The binder covered a surface of MraZ, a transcriptional regulator from Bacteroidales, that ran from the protein's N-terminal loop and strand across a nearby helix to a loop and helix near the C-terminus. This surface offered aromatic rings, small alanines and exposed backbone, interspersed with charged side chains.

The target sequence: MVRFYGTASGKVDDKGRIVLPAAFRDAMVRGGAENMTLIVKMNVQQCCIDLFPAEEWERRSEKVLDNIDPELNAGDAMFWTKYNDGVSTLVPDGKLGRLSIPSELLASAGITKEVVFGGVGYKLQIWNPETRKASLLSEEEFKQTALRLSERK

The starting design, a 90-residue minibinder: GLSEEEEKAIKQDKLAKILTYLTNYMIDKLEKEFKEKGIEVKDVEAALQENPDTNEPKMVAIFVKVKGGIHLFLYDKEELKKELEEMEAQ

This is the structural model for those sequences.
Amino acid sequence: MVRFYGTASGKVDDKGRIVLPAAFRDAMVRGGAENMTLIVKMNVQQCCIDLFPAEEWERRSEKVLDNIDPELNAGDAMFWTKYNDGVSTLVPDGKLGRLSIPSELLASAGITKEVVFGGVGYKLQIWNPETRKASLLSEEEFKQTALRLSERK
Amino acid sequence: GLSEEEEKAIKQDKLAKILTYLTNYMIDKLEKEFKEKGIEVKDVEAALQENPDTNEPKMVAIFVKVKGGIHLFLYDKEELKKELEEMEAQ
């Protein structure tokens, strides 16, 4: 299973591409990814860009689909269309493993040149550096949140 | 020679690899301990907190989900250092 942890800096090149850090490419190989395909979409909280291993995205999409019926419920059909809207498929290219991120996503995330990749386990995120720094919890906030989540049923 | 930007990127890449390996090592160790106690693990999730300026790890939380609830394991910077030393000794 592919897992991403840690943080790495990067830059958008003159052609709008970003090198996937080798640590995260290695994580895909070590996690047994069938191929290097990544699913790219705007994060639900719209602060960053999400990158999912294709297999992980499929698993999560199947869980969502199992809980709706787009063929029998018009609301579910509209939801499912929106859930898949704006999702792109990327494969790192070349020797360095460059990602051609859609310019629309870069703009929505406030990214012009500098980026930070952050691993969050099952997916990878691409952030504007200042936005990511502003979003971090203090150490005490992190501890209290973790304790609260561990108490959920 | 390498530029400052290239050196920073290489250092951060090495740190991301180390954190990935360490977190997976810690997860595997916990899963093994639960299995040895006869406790079925349904899922394991981890969350990491890093220093935004250096990318150094400050804390890791590991959530081990079992039938009866969730067990939380918190690792501060010093505990992570111990875990890293243990992993490297193998």
């Amino acid at each position: 299973m592919v897992r991403f942890y840690g943080t790495a800096s990067g830059k958008v090149d003159d052609k709008g591409r970003i090198v996937l850090p080798a640590a995260f490419r290695d994580a895909m190989v070590r996690g047994g990814a069938e191929n290097m395909t990544l699913i790219v979409k705007m994060n639900v909280q719209q602060c960053c860009i999400d990158l999912f291993p294709a297999e992980e995205w499929e698993r999560r999409s199947e869980k969502v689909l199992d809980n709706i019926d787009p063929e029998l419920n018009a609301g579910d059909a509209m939801f499912w269309t929106k859930y898949n809207d704006g999702v792109s498929t990327l494969v790192p290219d070349g020797k360095l493993g460059r990602l051609s991120i859609p310019s629309e996503l870069l703009a929505s995330a406030g990214i012009t040149k500098e980026v930070v990749f952050g691993g969050v386990g099952y997916k990878l995120q691409i952030w504007n550096p200042e936005t990511r720094k502003a979003s971090l919890l203090s150490e005490e906030e992190f501890k209290q949140t973790a304790l609260r989540l561990s108490e959920r049923k | 020679g390498l530029s400052e930007e290239e050196e920073k990127a290489i250092k951060q890449d090495k740190l991301a690899k180390i954190l990935t390996y360490l977190t997976n090592y810690m997860i595997d160790k916990l899963e093994k301990e639960f299995k040895e106690k006869g406790i079925e693990v349904k899922d394991v999730e981890a969350a990491l907190q890093e220093n935004p300026d250096t990318n150094e790890p400050k804390m890791v939380a590991i959530f081990v989900k079992v039938k009866g609830g969730i067990h939380l394991f918190l690792y501060d910077k010093e505990e992570l250092k111990k875990e890293l030393e243990e992993m490297e000794a193998q």

All structures and effects on binding described here were predicted by computation, and none was measured. Each round applied one or more swaps to the incumbent, the best design up to that point. Swapped residues always belong to the binder, and the partners they touch belong to the target.

Round 1 tried Asn55Leu/Leu72Val. Asn55, in a loop, only grazed the target's Thr7, while Leu72, on the third strand, rested against Ala146, Leu147 and Ser150. Think of the pair as neutral for predicted binding, so the incumbent stayed. Leu55 settled against Thr7, but the shorter Val72 lost Leu147, and the binder's Phe63 and Ile70 lost Ser150. A small gain may have offset a small loss.

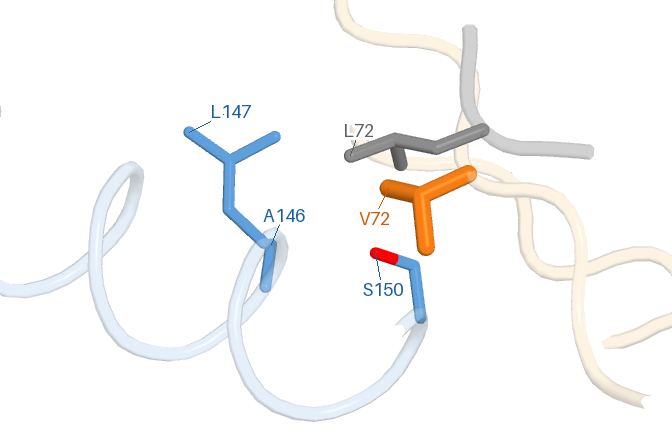
Leu72Val beside the target's Ala146, Leu147 and Ser150, with the old side chain gray, the new one orange and target residues blue. These views use one predicted model apiece and draw its polar contacts as dashes; the text goes by what most predictions agree on, which may be fewer bonds.

Round 2 tested Asn24Gln/Leu72Ile. Asn24, on the first helix, lightly brushed the target's Arg3 and Tyr5, and Leu72 lay on its C-terminal helix. Introduced into this binder, the swaps were a large predicted setback and were dropped. The variant could not be placed reliably on the target, leaving no contacts to explain why two conservative changes cost so much.

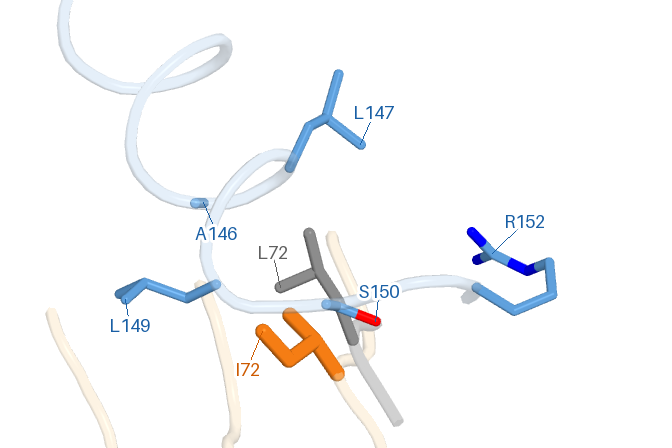
Leu72Ile with the target's Ala146, Leu147, Leu149, Ser150 and Arg152.

Round 3 brought Asp13Phe/Lys17Arg/Gln49Tyr. On the helix, Asp13 hydrogen-bonded to the backbone of the target's Ala22 and Ala23, and Lys17 formed a salt bridge with Asp26. Gln49, on the first strand, bonded to the backbone of Leu137 and Ser138 and touched Phe142. So modified, the binder was predicted to bind about as before, and nothing was kept. Phe13 gave up its hydrogen bonds, Arg17 preserved the bridge, and Tyr49 spread across Ser138, Glu139 and Phe142, perhaps repaying the loss.

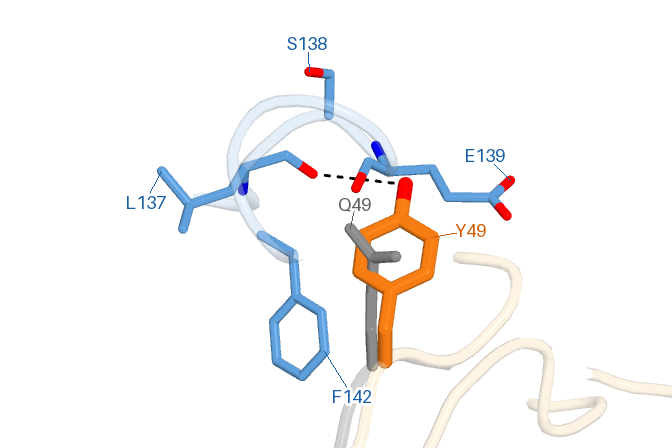
Gln49Tyr with the target's Leu137, Ser138, Glu139 and Phe142.

Round 4 made one swap, Met59Leu, on the second strand, where methionine lay against the target's Glu139, Phe142 and Lys143. Following it, the binder was expected to bind far more tightly, and this design became the incumbent. Leu59 kept the same partners, while the binder's Asn24 and Ile27 gained contact with Arg3, and its Gln49 with Glu139. Leucine is shorter and less flexible than methionine, and may have let the whole binder seat better.

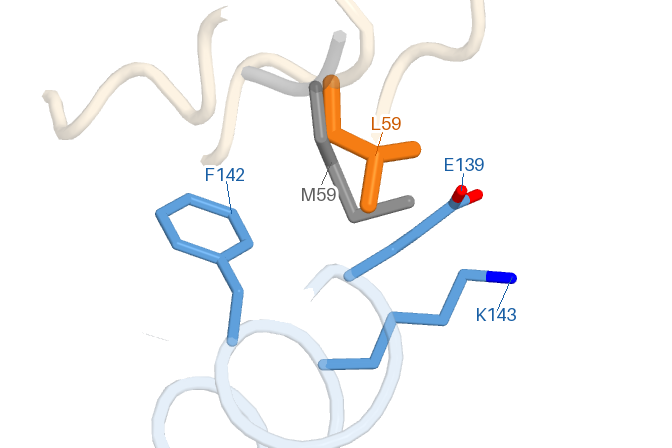
Met59Leu with the target's Glu139, Phe142 and Lys143.

Round 5 combined Leu19Val/Thr23Trp/Glu50Asn. The helix residues Leu19 and Thr23 touched the target's Gly6 and Tyr5, respectively. Glu50, on the first strand, met Gly6, hydrogen-bonded to Thr7 and paired with Arg132. This set is best thought of as a steep downgrade in modelled binding, and it was discarded. No trustworthy arrangement of the complex emerged. Tryptophan may have crowded Tyr5, and asparagine could not form a salt bridge, but neither effect was isolated.

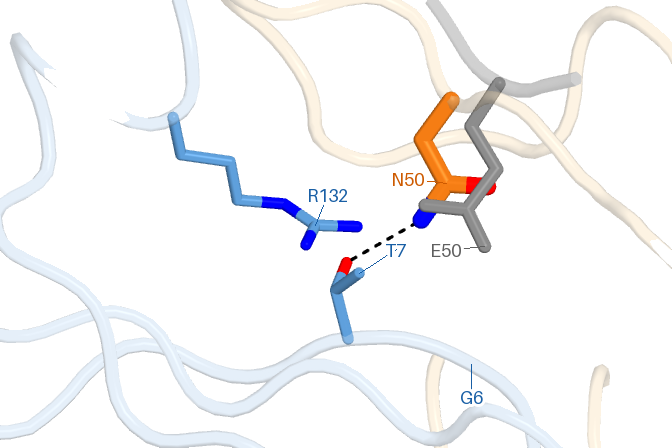
Glu50Asn with the target's Gly6, Thr7 and Arg132.

Round 6 tried Ala9Met/Tyr21Arg/Gln49Met. On the helix, Ala9 had no consistent partner and Tyr21 leaned on the target's Arg30. Gln49 bonded to the Leu137 backbone and touched Glu139 and Phe142. Introduced together, the swaps improved predicted binding and were carried forward. Met9 reached Ser9, Arg21 formed a salt bridge with Asp26 despite the like charge of Arg30 nearby, and Met49 lay along Ser138, Glu139 and Phe142. Added packing and the new charge pair could both have contributed.

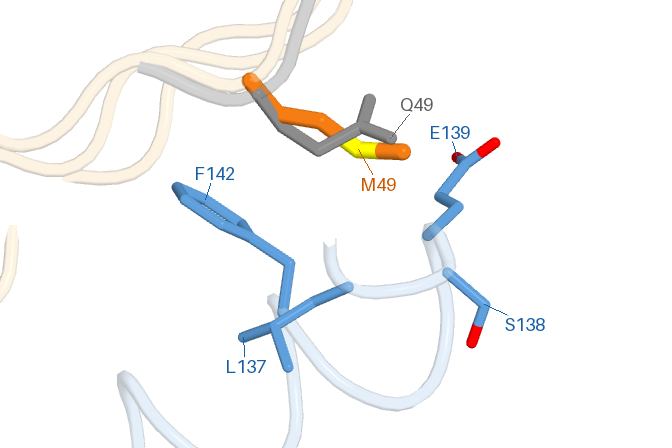
Gln49Met with the target's Leu137, Ser138, Glu139 and Phe142.

Round 7 applied Leu19Glu/Ile27Met/Glu50Gln. Leu19 touched the target's Gly6, Ile27 on the same helix touched Arg3 and Tyr5, and Glu50 engaged Gly6 and Thr7. Carrying these swaps, the binder bound much less readily in the model, and the incumbent stood. Glu19 bonded to the Thr7 backbone and Gln50 to Thr7 and Arg132, but Met27 lost Arg3 and the binder's Ala16 lost Gly6 and Phe24. The hydrogen bonds may not have repaid the lost packing or the cost of partly burying a charge at position 19.

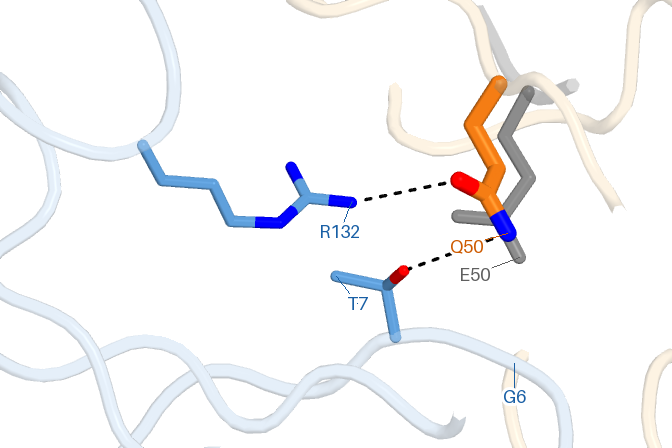
Glu50Gln with the target's Gly6, Thr7 and Arg132.

Round 8 reversed a charge with Lys65Glu, at a second-strand position that had no lasting contact with the target. Following this swap, the binder was predicted to hold less tightly, so lysine stayed. Glu65 found no partner either, and the binder's Glu50 gained a salt bridge to Arg132. The contacts did not explain the decline.

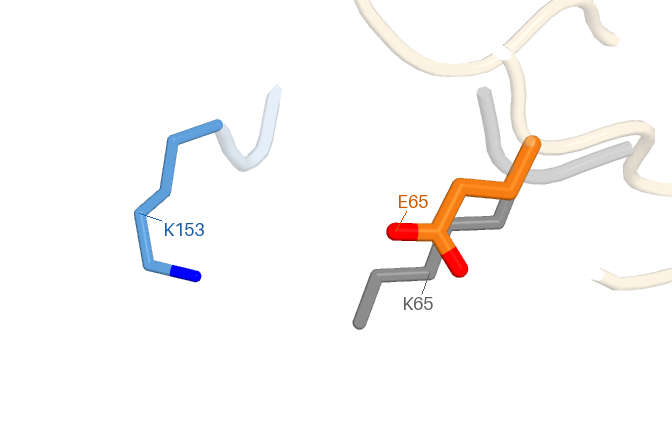
Lys65Glu with the target's Lys153.

Round 9 tested Ala61Met on the second strand, where alanine's methyl group met the target's Phe142. Think of it as a large downgrade to predicted binding, which was not kept. Met61 touched Ala146 as well as Phe142, so more contact did not mean a better design. The space probably suited only a small side chain.

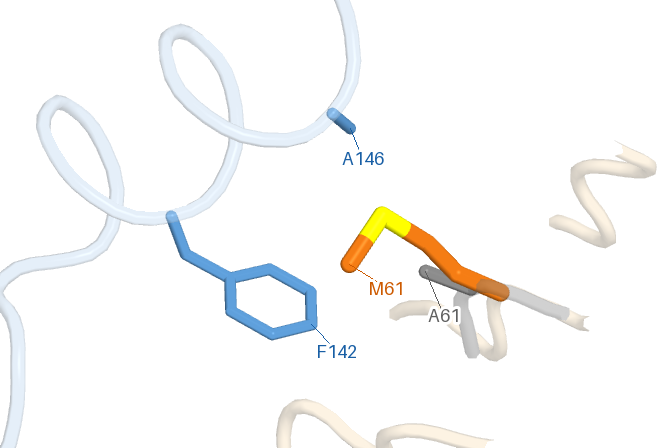
Ala61Met with the target's Phe142 and Ala146.

Round 10 brought Glu5Gln/Ala47Tyr/Ala61Tyr. Glu5, early in the helix, paired with the target's Lys11, while Ala47 on the first strand joined Ala61 against Phe142. Once introduced, the swaps were a severe setback for computed binding and were rejected. The prediction gave no dependable binding position. Two tyrosines plausibly filled the room that Phe142 needed, although removing the charge of Glu5 may also have mattered.

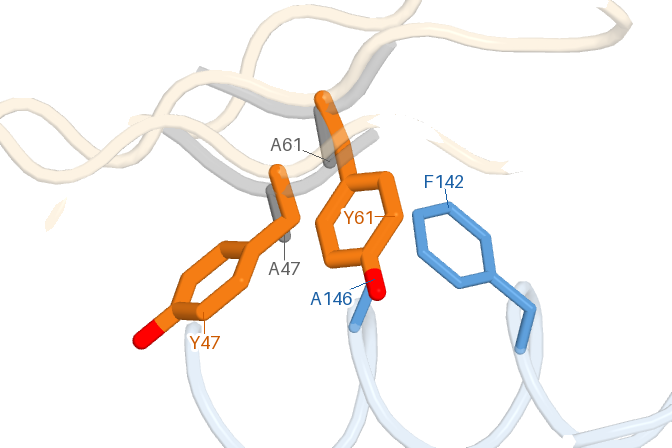
Ala61Tyr and Ala47Tyr, laid onto the earlier design's pose, with the target's Phe142 and Ala146.

Round 11 tried Leu48Arg on the first strand, where leucine rested on the target's Tyr5. With this swap the binder was predicted to bind far less readily, and leucine stayed. Arg48 kept Tyr5 and hydrogen-bonded to Gly6, Thr7 and Gly119, but it came close to Arg132, and the binder's Asn24 lost its hold on Arg3. Placing one positive charge near another likely cost more than the new bonds returned.

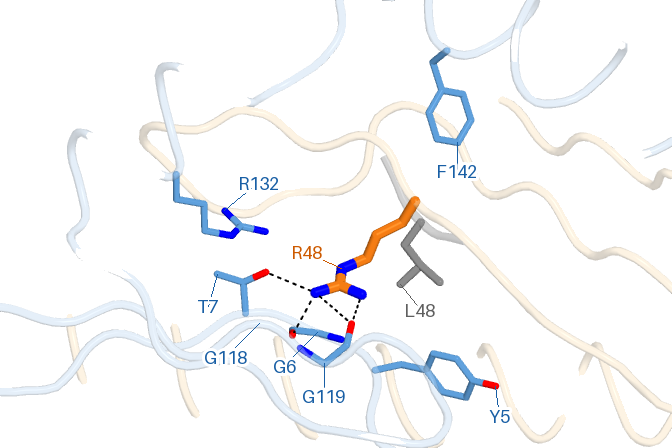
Leu48Arg with target residues including Tyr5, Gly6, Thr7, Gly119 and Arg132.

Round 12 changed the helix with Lys17Met/Thr23Val. Lys17 touched the target's Ala23 and Asp26, by then without a salt bridge, and Thr23 touched Tyr5. Following the swaps, the binder was expected to bind more tightly and became the incumbent. Met17 added Ala22 and Val23 kept Tyr5. The binder's Met9 also reached Gly10 and its Asp13 reached Pro21, though Leu19 lost Gly6. Nonpolar side chains probably suited the alanines and the aromatic ring, but the credit could not be divided.

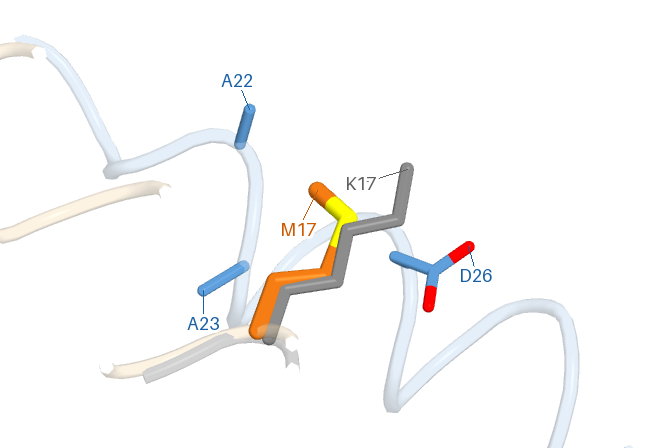
Lys17Met with the target's Ala22, Ala23 and Asp26.

Round 13 combined Met17Lys/Ala47Phe/Leu59Ile. Met17 covered the target's Ala22, Ala23 and Asp26, Ala47 touched Phe142, and Leu59 met Glu139, Phe142 and Lys143. The set amounted to a downgrade in predicted binding and was left behind. Lys17 lost Ala22, while Phe47 and Ile59 kept their predecessors' partners. Restoring lysine may have undone part of the previous gain, or the new shapes may have fitted Phe142 less well.

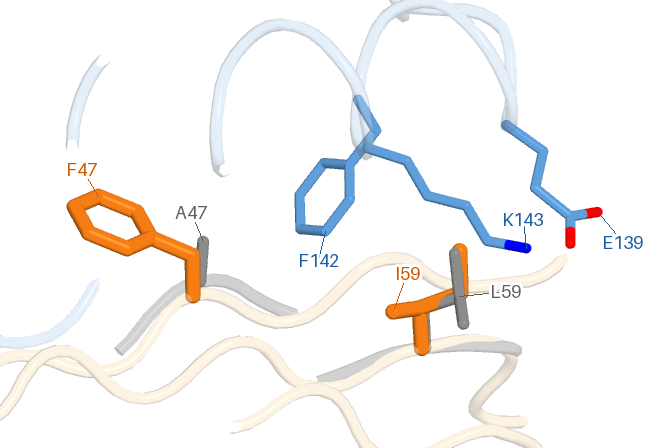
Leu59Ile and Ala47Phe with the target's Glu139, Phe142 and Lys143.

Round 14 tested Asn55Tyr in the loop, where asparagine now touched the target's Thr7 and bonded to its backbone. Introduced alone, it was neutral for modelled binding and was not adopted. Tyr55 stayed against Thr7 without the hydrogen bond. Together with the earlier leucine, this suggested a tolerant position.

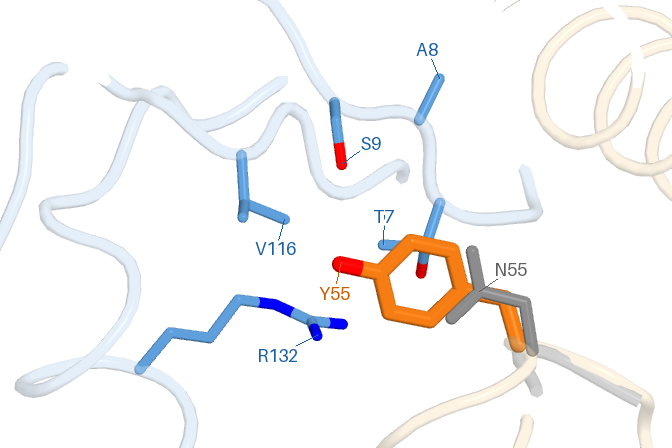
Asn55Tyr with the target's Thr7, Ala8, Ser9, Val116 and Arg132.

Round 15 tried Lys58Leu on the second strand, where lysine formed a salt bridge with the target's Glu139. The altered binder was predicted to bind much as before, and the incumbent remained. Leu58 had no stable partner, and the bridge from the binder's Glu50 to Arg132 also disappeared. Such pairs may have been worth little here, as often happens when water competes for the charges.

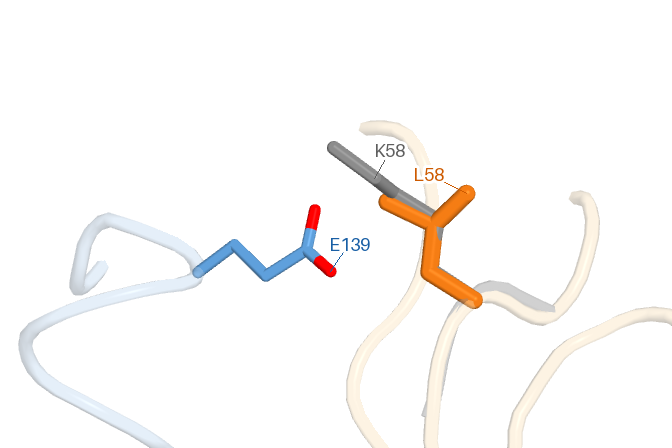
Lys58Leu with the target's Glu139.

Round 16 applied Asn24Glu/Ala61Val. Asn24 hydrogen-bonded to both the backbone and side chain of the target's Arg3, and Ala61 touched Phe142. Following these swaps, predicted binding was weaker, and neither was kept. Glu24 traded its bonds to Arg3 for a salt bridge with Arg30, and Val61 added contact with Ala146. Either the lost bonds or the extra bulk beside Phe142 could have been responsible.

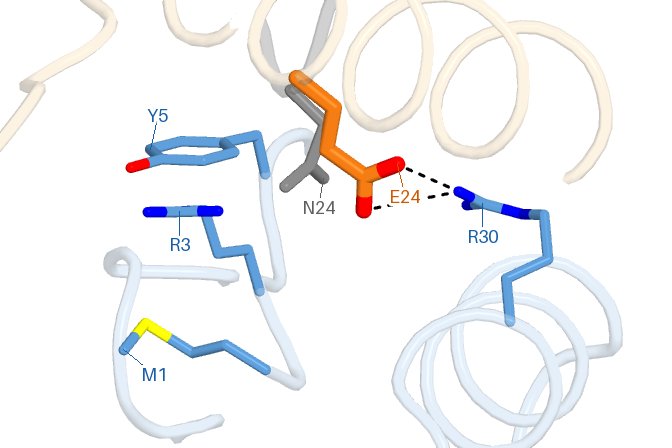
Asn24Glu with the target's Met1, Arg3, Tyr5 and Arg30.

Round 17 tried Met17Arg/Arg21Met/Lys58Ile. Met17 lay on the target's Ala22, Ala23 and Asp26, Arg21 paired with Asp26, and Lys58 paired with Glu139. Think of this set as a downgrade to computed binding, which left the incumbent in place. Arg17 took over the Asp26 bridge, close to Arg30, but lost Ala22. Met21 touched only Arg30, and Ile58 rested on Glu139. Since losing Lys58 alone had been neutral, the exchange on the helix seemed the likelier cause.

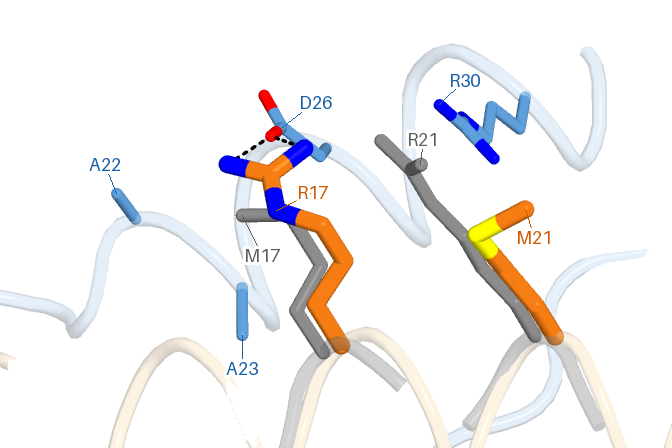
Met17Arg and Arg21Met with the target's Ala22, Ala23, Asp26 and Arg30.

The best design overall came from round 12 and carried Ala9Met/Lys17Met/Tyr21Arg/Thr23Val/Gln49Met/Met59Leu. Its interface was confidently modelled, and its predicted binding was far better than that of the starting design.

The final sequence: GLSEEEEKMIKQDKLAMILTRLVNYMIDKLEKEFKEKGIEVKDVEAALMENPDTNEPKLVAIFVKVKGGIHLFLYDKEELKKELEEMEAQ

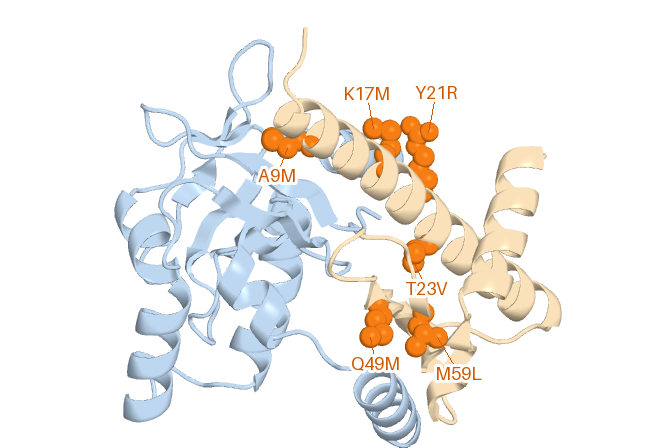
The whole final complex, with the target pale blue, the binder pale orange and side chains that differ from the start as orange spheres.

Around the target's Phe142, the predictions favored a closely fitted nonpolar surface on the binder's strands. Leucine at 59 gave the only gain traced to a single swap, and it sat alongside methionine at 49 and small alanines at 47 and 61. The binder's Phe63, Ile70 and Leu72 continued that surface along the target's C-terminal helix. Against the target's Tyr5, the favored binder side chains were also nonpolar: Val23, Ile27 and Leu48.

Elsewhere on the binder's helix, the predictions favored a combination of Met9 on the target's strand, Met17 over its Ala22 and Ala23, Arg21 facing its Asp26, and Asn24 bonding to its Arg3. Binder positions 55 and 58 tolerated change. The models disfavored extra bulk at 61, arginine at 48 and glutamate at 65. Every set that enlarged the binder's Ala47 or replaced its Leu19, Asn24 or Glu50 also lowered predicted binding, although those swaps were never tested alone.